The target is a nuclear transport factor 2 family protein from Rhodobacterales.

Target sequence: MLAADILQKFVDEMGEAVMRERFDDYRAGVRLPLDILTSVASLTVSTVEDLRGGFDDFTEMLRNRSVTDMIRVVMDAGFESPDCVVGIYETNLLSGDQHVVPPFYSKMWLCRSGDAWQATKIHNTTQDHRWPMLLSRVNPVQWPPKELIQ

Starting binder sequence: DRDEERERLRGLSAEELIALYVFFSELLLGYLRRVVERFIKLVEETGGNPSREEIEDFREEFLKVLDAYINLNEFYLEIIAEQIERERREQ

Predicted structure:
């Protein structure tokens, strides 16, 4: 099974959980603590309550923008080890057939847990290297809180 | 790298840059709000008497998120302003 297929299936399932506002499905795909990093910040989500807060904020933002579809496209992926997939994917947020924001890119690490995969780290790359915070990523350069990296 | 980031963002229109900036700002400010709400809950649970360590943990997390927001503003708003001016000159 190709790493890209694993990542594509994962992000499709997580996207469906978000669009259906099914937190339990979303939570099942996350291994806490979840590291979220950007080029300017690093955050660690350590509790289910914090994960739920970020999930609720994100789903509210999608509703406020009338997003009807969240489409992820894996750009590249590979195995760092037999139990770790890392890859880059594009996120498209659509209201009907119109993007509500330009597509943005994320790097994600998945770790195997039995027959399932869970996200352990998300590195939001640009358009790119900016975040979102709770889904943010690596390489804090200026004022990154060091505790948020871990 | 930062220069590559800047170049990719400059490939977007001012309207697109503003949309991304607003979207990510909302997420970051939502996180900051939750940090504050978590601390308020802690104050309530401790009867108005959180420990020194709990107060310092809040201060540290709050300032880290605030600094991330300031960094977002410094980077995005400069690029947005440059792009707005470029588009006006080309009109």
């Amino acid at each position: 099974m190709l790493a890209a297929d694993i990542l594509q299936k994962f992000v499709d399932e997580m996207g469906e959980a978000v669009m259906r506002e099914r937190f339990d499905d979303y939570r099942a795909g996350v291994r806490l603590p979840l590291d979220i990093l950007t080029s300017v910040a690093s955050l660690t989500v350590s509790t289910v309550e914090d994960l739920r807060g970020g999930f609720d904020d994100f789903t509210e933002m999608l509703r406020n923008r009338s997003v009807t579809d969240m489409i992820r496209v894996v750009m590249d992926a590979g195995f760092e080890s037999p139990d770790c997939v890392v890859g880059i994917y594009e996120t498209n947020l659509l209201s009907g057939d119109q993007h509500v924001v330009p597509p943005f890119y994320s790097k994600m690490w998945l770790c195997r847990s039995g027959d399932a995969w869970q996200a352990t780290k998300i590195h939001n790359t640009t358009q790119d290297h900016r975040w979102p915070m709770l889904l943010s990523r690596v390489n804090p350069v200026q004022w990154p809180p060091k505790e948020l990296i871990q | 790298d930062r220069d590559e980031e800047r170049e990719r963002l400059r490939g977007l229109s001012a309207e697109e840059l503003i949309a991304l900036y607003v979207f990510f700002s909302e997420l970051l400010l939502g996180y900051l709000r939750r940090v504050v709400e978590r601390f308020i809950k802690l104050v309530e649970e401790t009867g108005g008497n959180p420990s020194r360590e709990e107060i310092e943990d809040f201060r540290e997390e709050f300032l880290k998120v605030l600094d991330a927001y300031i960094n977002l503003n410094e980077f995005y708003l400069e690029i947005i302003a440059e792009q707005i001016e470029r588009e006006r000159r080309e009109q």

All structures and outcomes here are computed predictions, and no binding has been measured.

The first trial changes the binder's D to T at position 1 and R to L at position 2, which only graze target H129 and R130, respectively. Predicted affinity holds steady. The pose shifts, but T1 finds no lasting partner and L2 merely brushes target D128. The starting design remains the parent sequence.

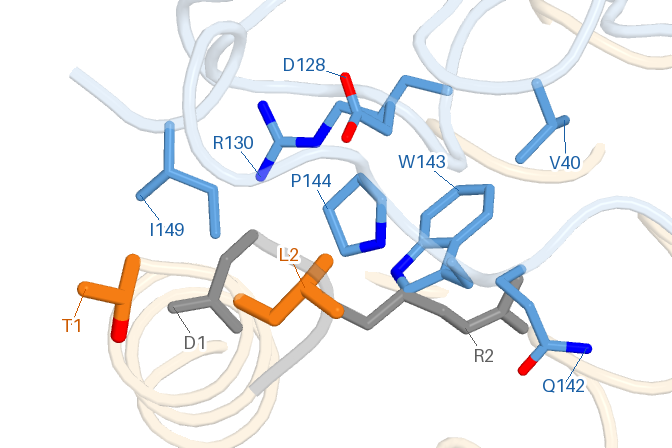
D to T at position 1 and R to L at position 2 near target D128 and R130, with old side chains gray, new ones orange and target residues blue. The close-ups each come from a single predicted structure, whose polar contacts are dashed; a bond that most other predictions lack is treated as absent in the text.

Trial 2 mutates R to W at position 8, in helix 1, and V to T at position 22, in helix 2. R8 has no stable contact, and V22 skims target R65. The modelled interface improves, and both mutations enter the parent sequence. In a shifted pose, W8 rests against target Q127, while T22 still skims R65. The broad indole ring may supply useful contact surface, though its effect is not isolated.

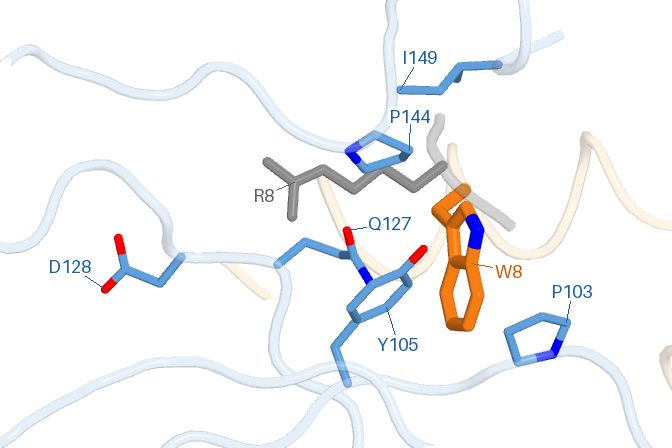
R to W at position 8, near target Q127 and D128.

Trial 3 brings L to Y at loop position 12 and L to P at position 27. L12 lightly touches target P102, and L27 lies against target F58 and M61. The pair is expected to help and is carried forward. Y12 contacts target P102 and T126, and both it and W8 hydrogen-bond to the T126 backbone, which may account for the gain. P27 retains only M61, and the contacts do not explain why a proline, normally disruptive within a helix, is tolerated.

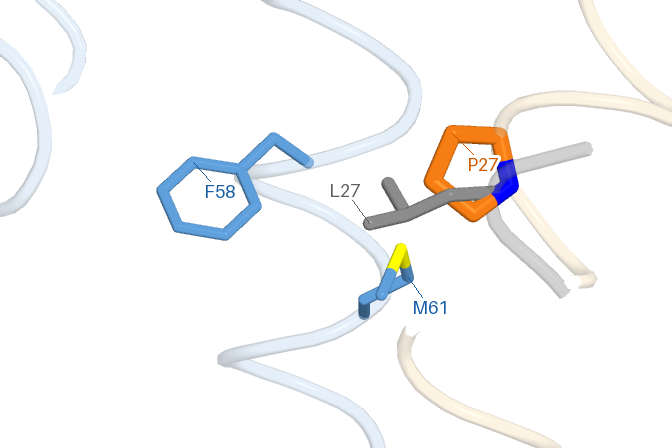
L to P at position 27, beside target F58 and M61.

In trial 4, the mutations are E to Q at position 4, which grazes target Q127, and A to L at position 19, which sits against target V101. Predicted affinity falls, so the parent sequence stands. Q4 has no lasting contact, L19 only brushes target V100 to P102, and binder E5, W8 and N71 lose hydrogen bonds. Leucine may be too bulky where alanine allows a close approach.

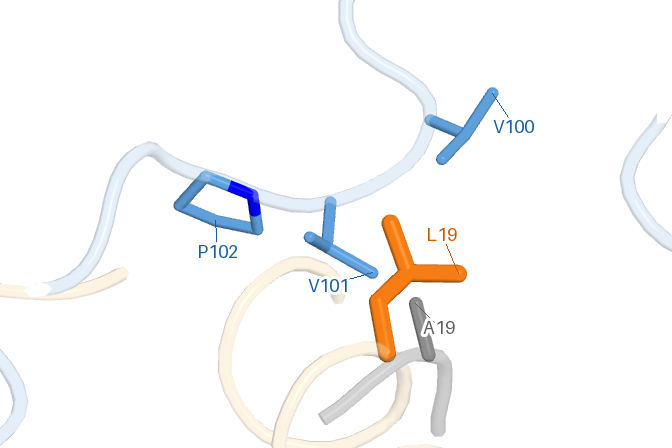
A to L at position 19, near target V100, V101 and P102.

Trial 5 moves to helix 3, with N to L at position 71 and Y to F at position 76. N71 contacts target V40 and hydrogen-bonds to its backbone, while Y76 skims target T126. The modelled interface deteriorates, and neither mutation is kept. F76 meets target W131, and L71 stays against V40 but cannot form the hydrogen bond, a plausible source of the loss.

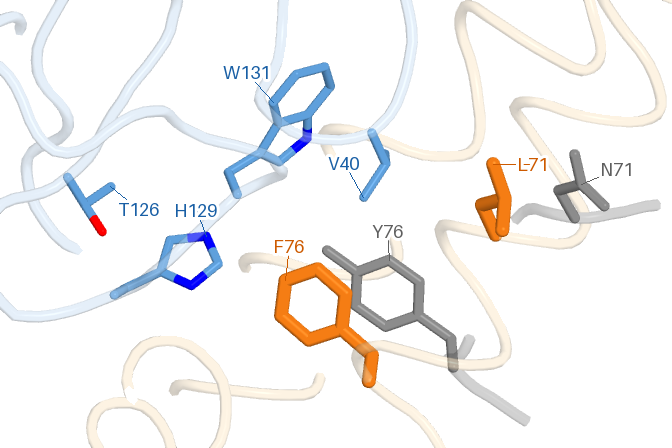
N to L at position 71 and Y to F at position 76, with target V40, T126 and W131.

Trial 6 tests E to R at position 4, which brushes target Q127, and W to R at position 8, which covers target T126 to D128 and bonds to the T126 backbone. This is expected to hurt, and both are dropped. R4 has no stable partner, and R8 keeps only Q127. Together with trial 2, this suggests that the ring suits the loop better than a flexible, charged chain.

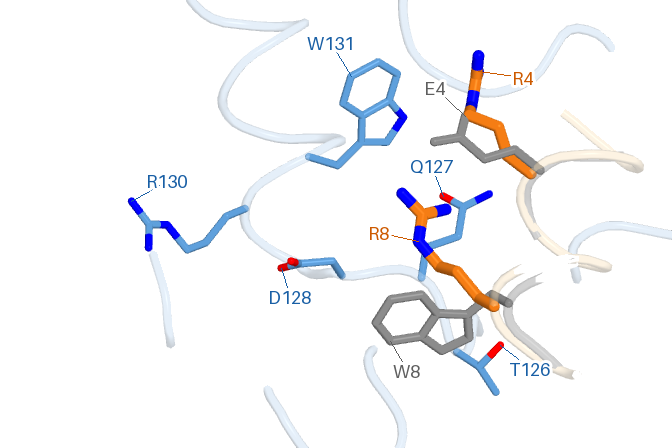
E to R at position 4 and W to R at position 8, near target T126 to D128.

Trial 7 makes E to H at position 5 and R to K at position 34. E5 hydrogen-bonds to target S39, T125 and T126, while R34 bonds to the target's G53 backbone and forms a salt bridge with its D57. Predicted affinity falls sharply, and the pair is discarded. The model cannot place this binder reliably, so new contacts are unknown. Histidine lacks the carboxylate and lysine the branched guanidinium, and either loss could undo an anchor.

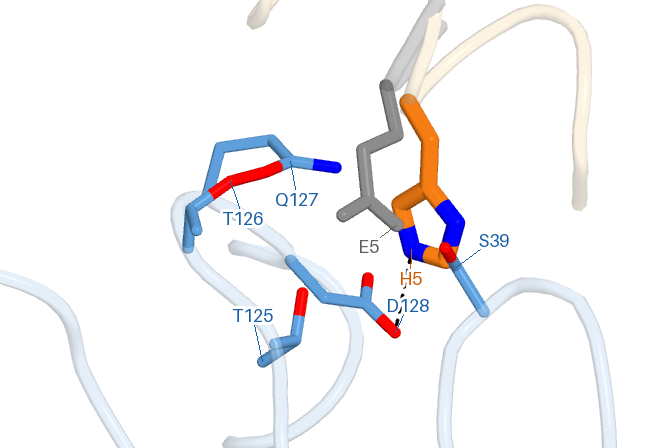
E to H at position 5, with target S39, T125 and T126.

Trial 8 changes E to Y at position 16 and L to Q at position 20. Both original residues lean on target P102, and L20 also reaches target T126. The modelled interface deteriorates severely, leaving the parent sequence in place. No trustworthy pose emerges, though a polar amide at position 20 plausibly suits the nonpolar proline ring poorly.

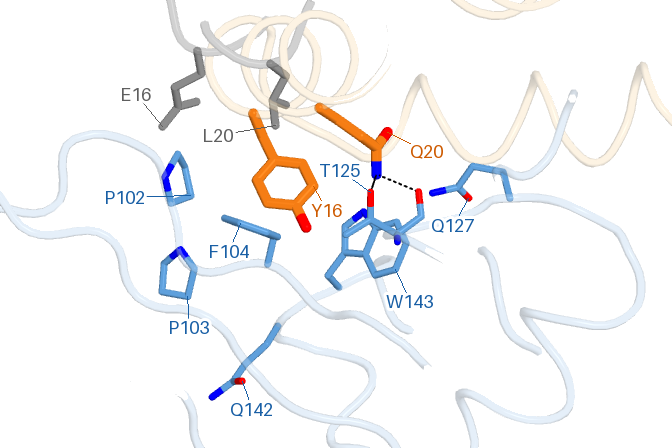
E to Y at position 16 and L to Q at position 20, near target P102 and F104.

Trial 9 mutates Y to R at position 31, where tyrosine lies against target L43 and D50 and hydrogen-bonds to the target's T44 backbone. Predicted affinity rises, and R31 joins the parent sequence. Arginine keeps just the backbone bond, while binder K64 settles against L43 and binder E5 against target T125. A flexible donor may preserve the bond while letting other residues fit better.

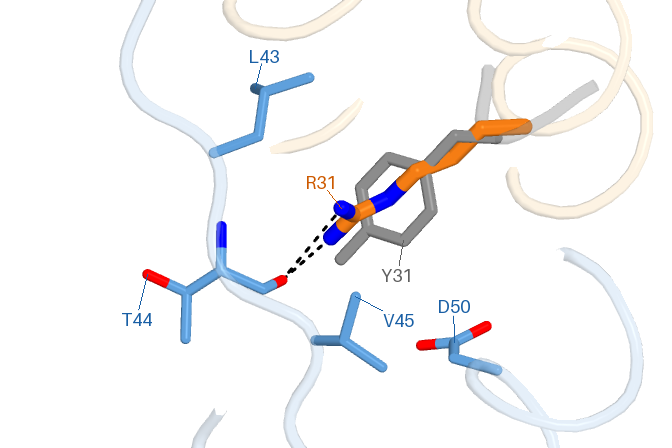
Y to R at position 31, with target L43, T44 and D50.

Trial 10 combines Y to F at position 12, which rests on target P102, with A to Y at position 68, which grazes target A41 and L43. The combination is expected to hurt and is set aside. F12 keeps P102, and Y68 spreads over target T38 and A41 to L43. However, binder E5 loses its bonds to target T126 and binder A19 leaves target V101, so the added bulk may displace established contacts.

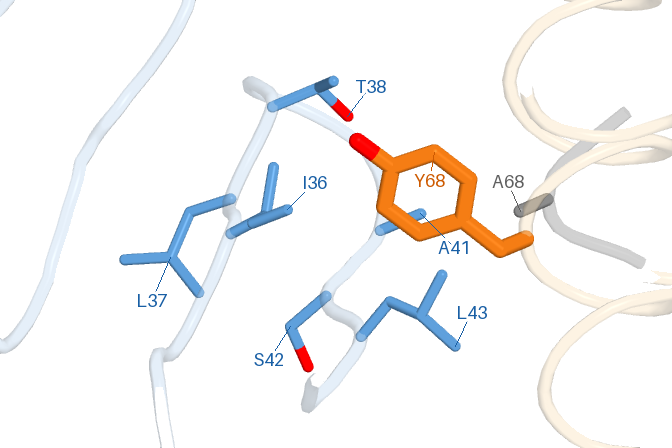
A to Y at position 68, beside target T38 and A41 to L43.

Trial 11 changes S to T at position 13, a loop residue with no lasting target contact. Predicted affinity is essentially unchanged, as is the parent sequence. Threonine also finds no partner, so its extra methyl group probably matters little.

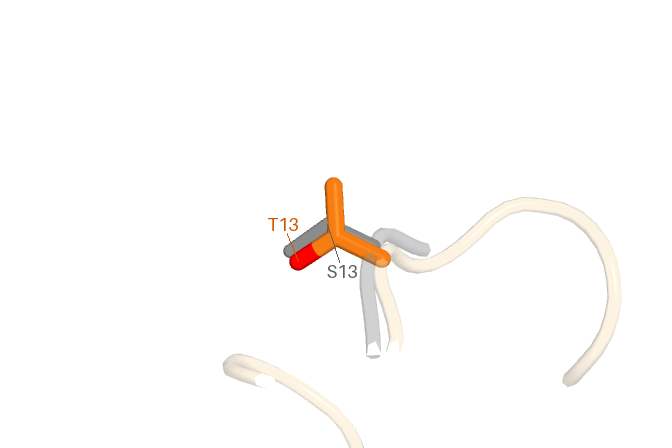
S to T at position 13, with no target residue near enough to draw.

Trial 12 makes E to D at position 5, where glutamate hydrogen-bonds to target S39, T125 and T126 and contacts target Q127. The modelled interface deteriorates, and glutamate stays. D5 merely brushes Q127. It has the same charge but is one methylene shorter, which suggests that reach matters as well as chemistry.

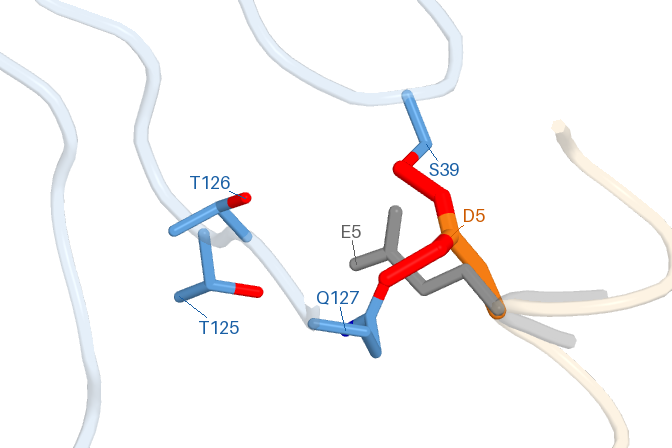
E to D at position 5, with target S39 and T125 to Q127.

In trial 13, the mutation is E to W at position 26, where glutamate lies against target M61 and forms a salt bridge with target R65. Predicted affinity drops steeply, and the mutation is rejected. W26 contacts M61 and target D57 and bonds to the D57 backbone, but the salt bridge is gone, and binder P27 loses M61. The new contacts apparently cannot replace the charge pair.

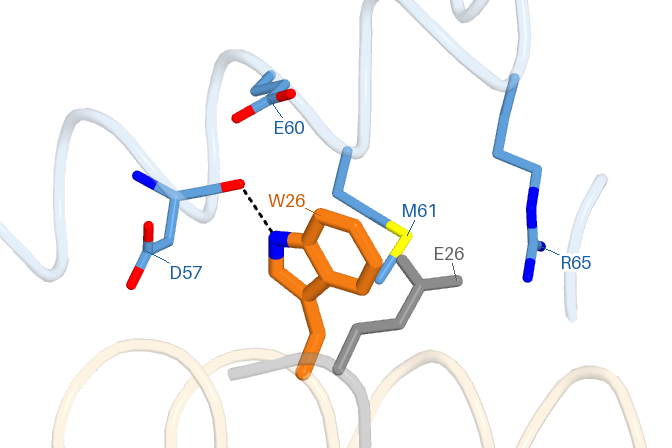
E to W at position 26, with target D57, M61 and R65.

Trial 14 pairs L to E at position 20, which contacts target P102 and T126, with E to S at position 26, the partner of target M61 and R65. These are expected to hurt badly and are not retained. E20 only skims target V101, P102 and T126, S26 hardly reaches M61, and binder E5 loses bonds to target S39 and T125. Both a charge in place of leucine and the missing salt bridge could contribute, echoing trials 8 and 13.

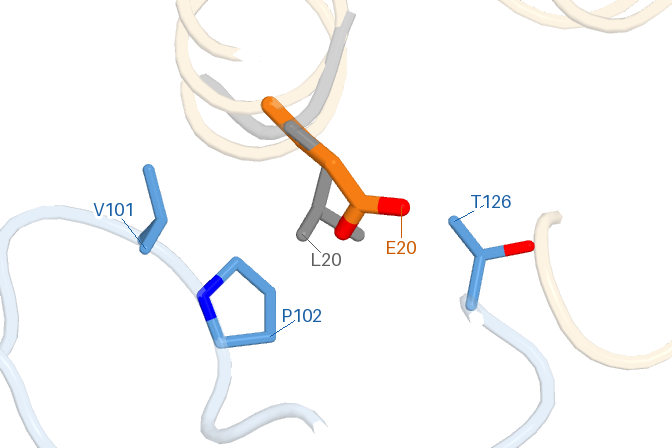
L to E at position 20, near target V101, P102 and T126.

Trial 15 introduces G to K at position 11 and S to T at position 13, neither of which holds a target contact. The modelled interface is about as good as before, and the parent sequence stands. The new side chains also stay unengaged, probably explaining the lack of effect despite small contact changes elsewhere.

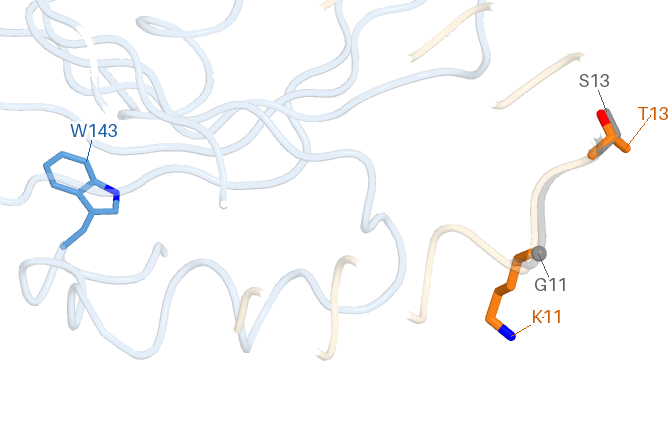
G to K at position 11 and S to T at position 13, with target W143.

Trial 16 changes G to R at position 30, which grazes target D57, and R to H at position 31, which bonds to the target's T44 backbone. Predicted affinity falls, and neither is adopted. R30 forms salt bridges with target D57 and E60, but H31 loses the backbone bond and contacts target L43, which binder K64 vacates. Histidine may be too short to reach T44 as tyrosine and arginine do.

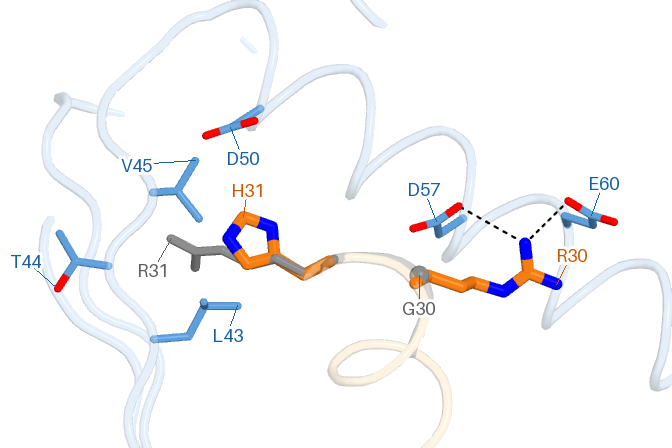
G to R at position 30 and R to H at position 31, with target L43, T44, D57 and E60.

Trial 17 makes A to V at position 19, against target V101, and R to N at position 38, which forms a salt bridge with target D50. The modelled interface deteriorates greatly, so both are discarded. V19 still meets V101, whereas the short, neutral N38 only brushes D50. The lost salt bridge is the more visible explanation, although crowding by valine cannot be excluded.

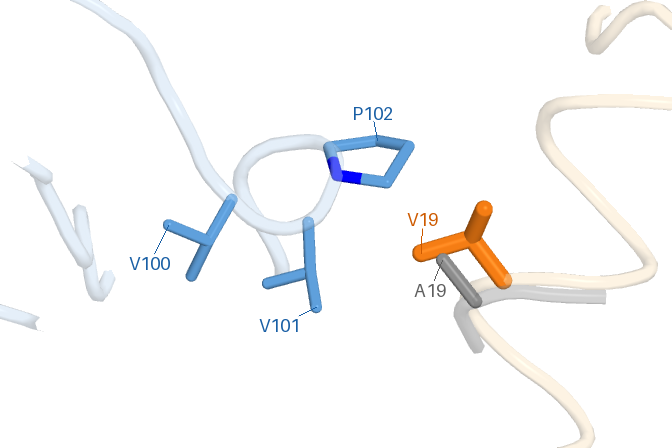
A to V at position 19, near target V100, V101 and P102.

Trial 18 mutates E to T at position 4, which skims target Q127, and A to R at position 68, which skims target A41 and L43. Predicted affinity falls heavily, and the pair is dropped. T4 contacts Q127, and R68 lies against target A41 and S42 and hydrogen-bonds to the latter. As in trial 10, binder E5 loses its bonds to target T126 and binder A19 leaves target V101, again hinting that bulk at position 68 disturbs the fit.

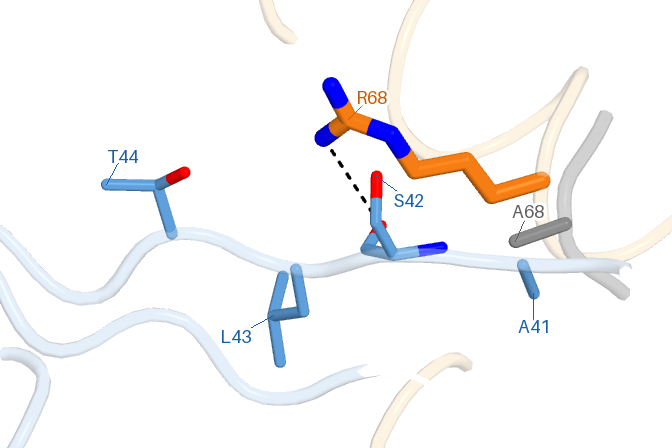
A to R at position 68, beside target A41, S42 and L43.

The best design is the parent sequence from trial 9. It carries W8, Y12, T22, P27 and R31, and its confidently modelled interface is far better than the starting one.

Final binder sequence: DRDEEREWLRGYSAEELIALYTFFSEPLLGRLRRVVERFIKLVEETGGNPSREEIEDFREEFLKVLDAYINLNEFYLEIIAEQIERERREQ

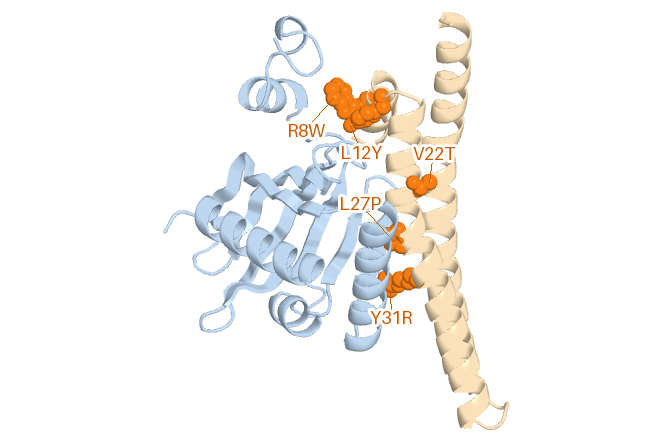
The final complex, with the target pale blue, the binder pale orange and side chains that differ from the start as orange spheres.

For this target, the predictions favor a nonpolar centre surrounded by polar side chains with enough reach. Binder F23, never mutated here, contacts target F58, M61, L93, V101 and F104, while A19, L20 and Y12 cover target V101 and P102, and W8 meets target Q127. Around them, the model prefers glutamate at binder position 5 for target S39, T125 and T126, and at position 26 for target R65. It favors arginine at position 31 for the target's T44 backbone. Paired mutations also point toward keeping binder R34 and R38 opposite target D57 and D50, and binder N71 at the target's V40 backbone.

The predictions argue against shortening these polar side chains or removing their charges and, less certainly, against making binder position 20 polar or enlarging the alanines at positions 19 and 68. New contacts tend not to pay off in the model when established hydrogen bonds or salt bridges are lost with them.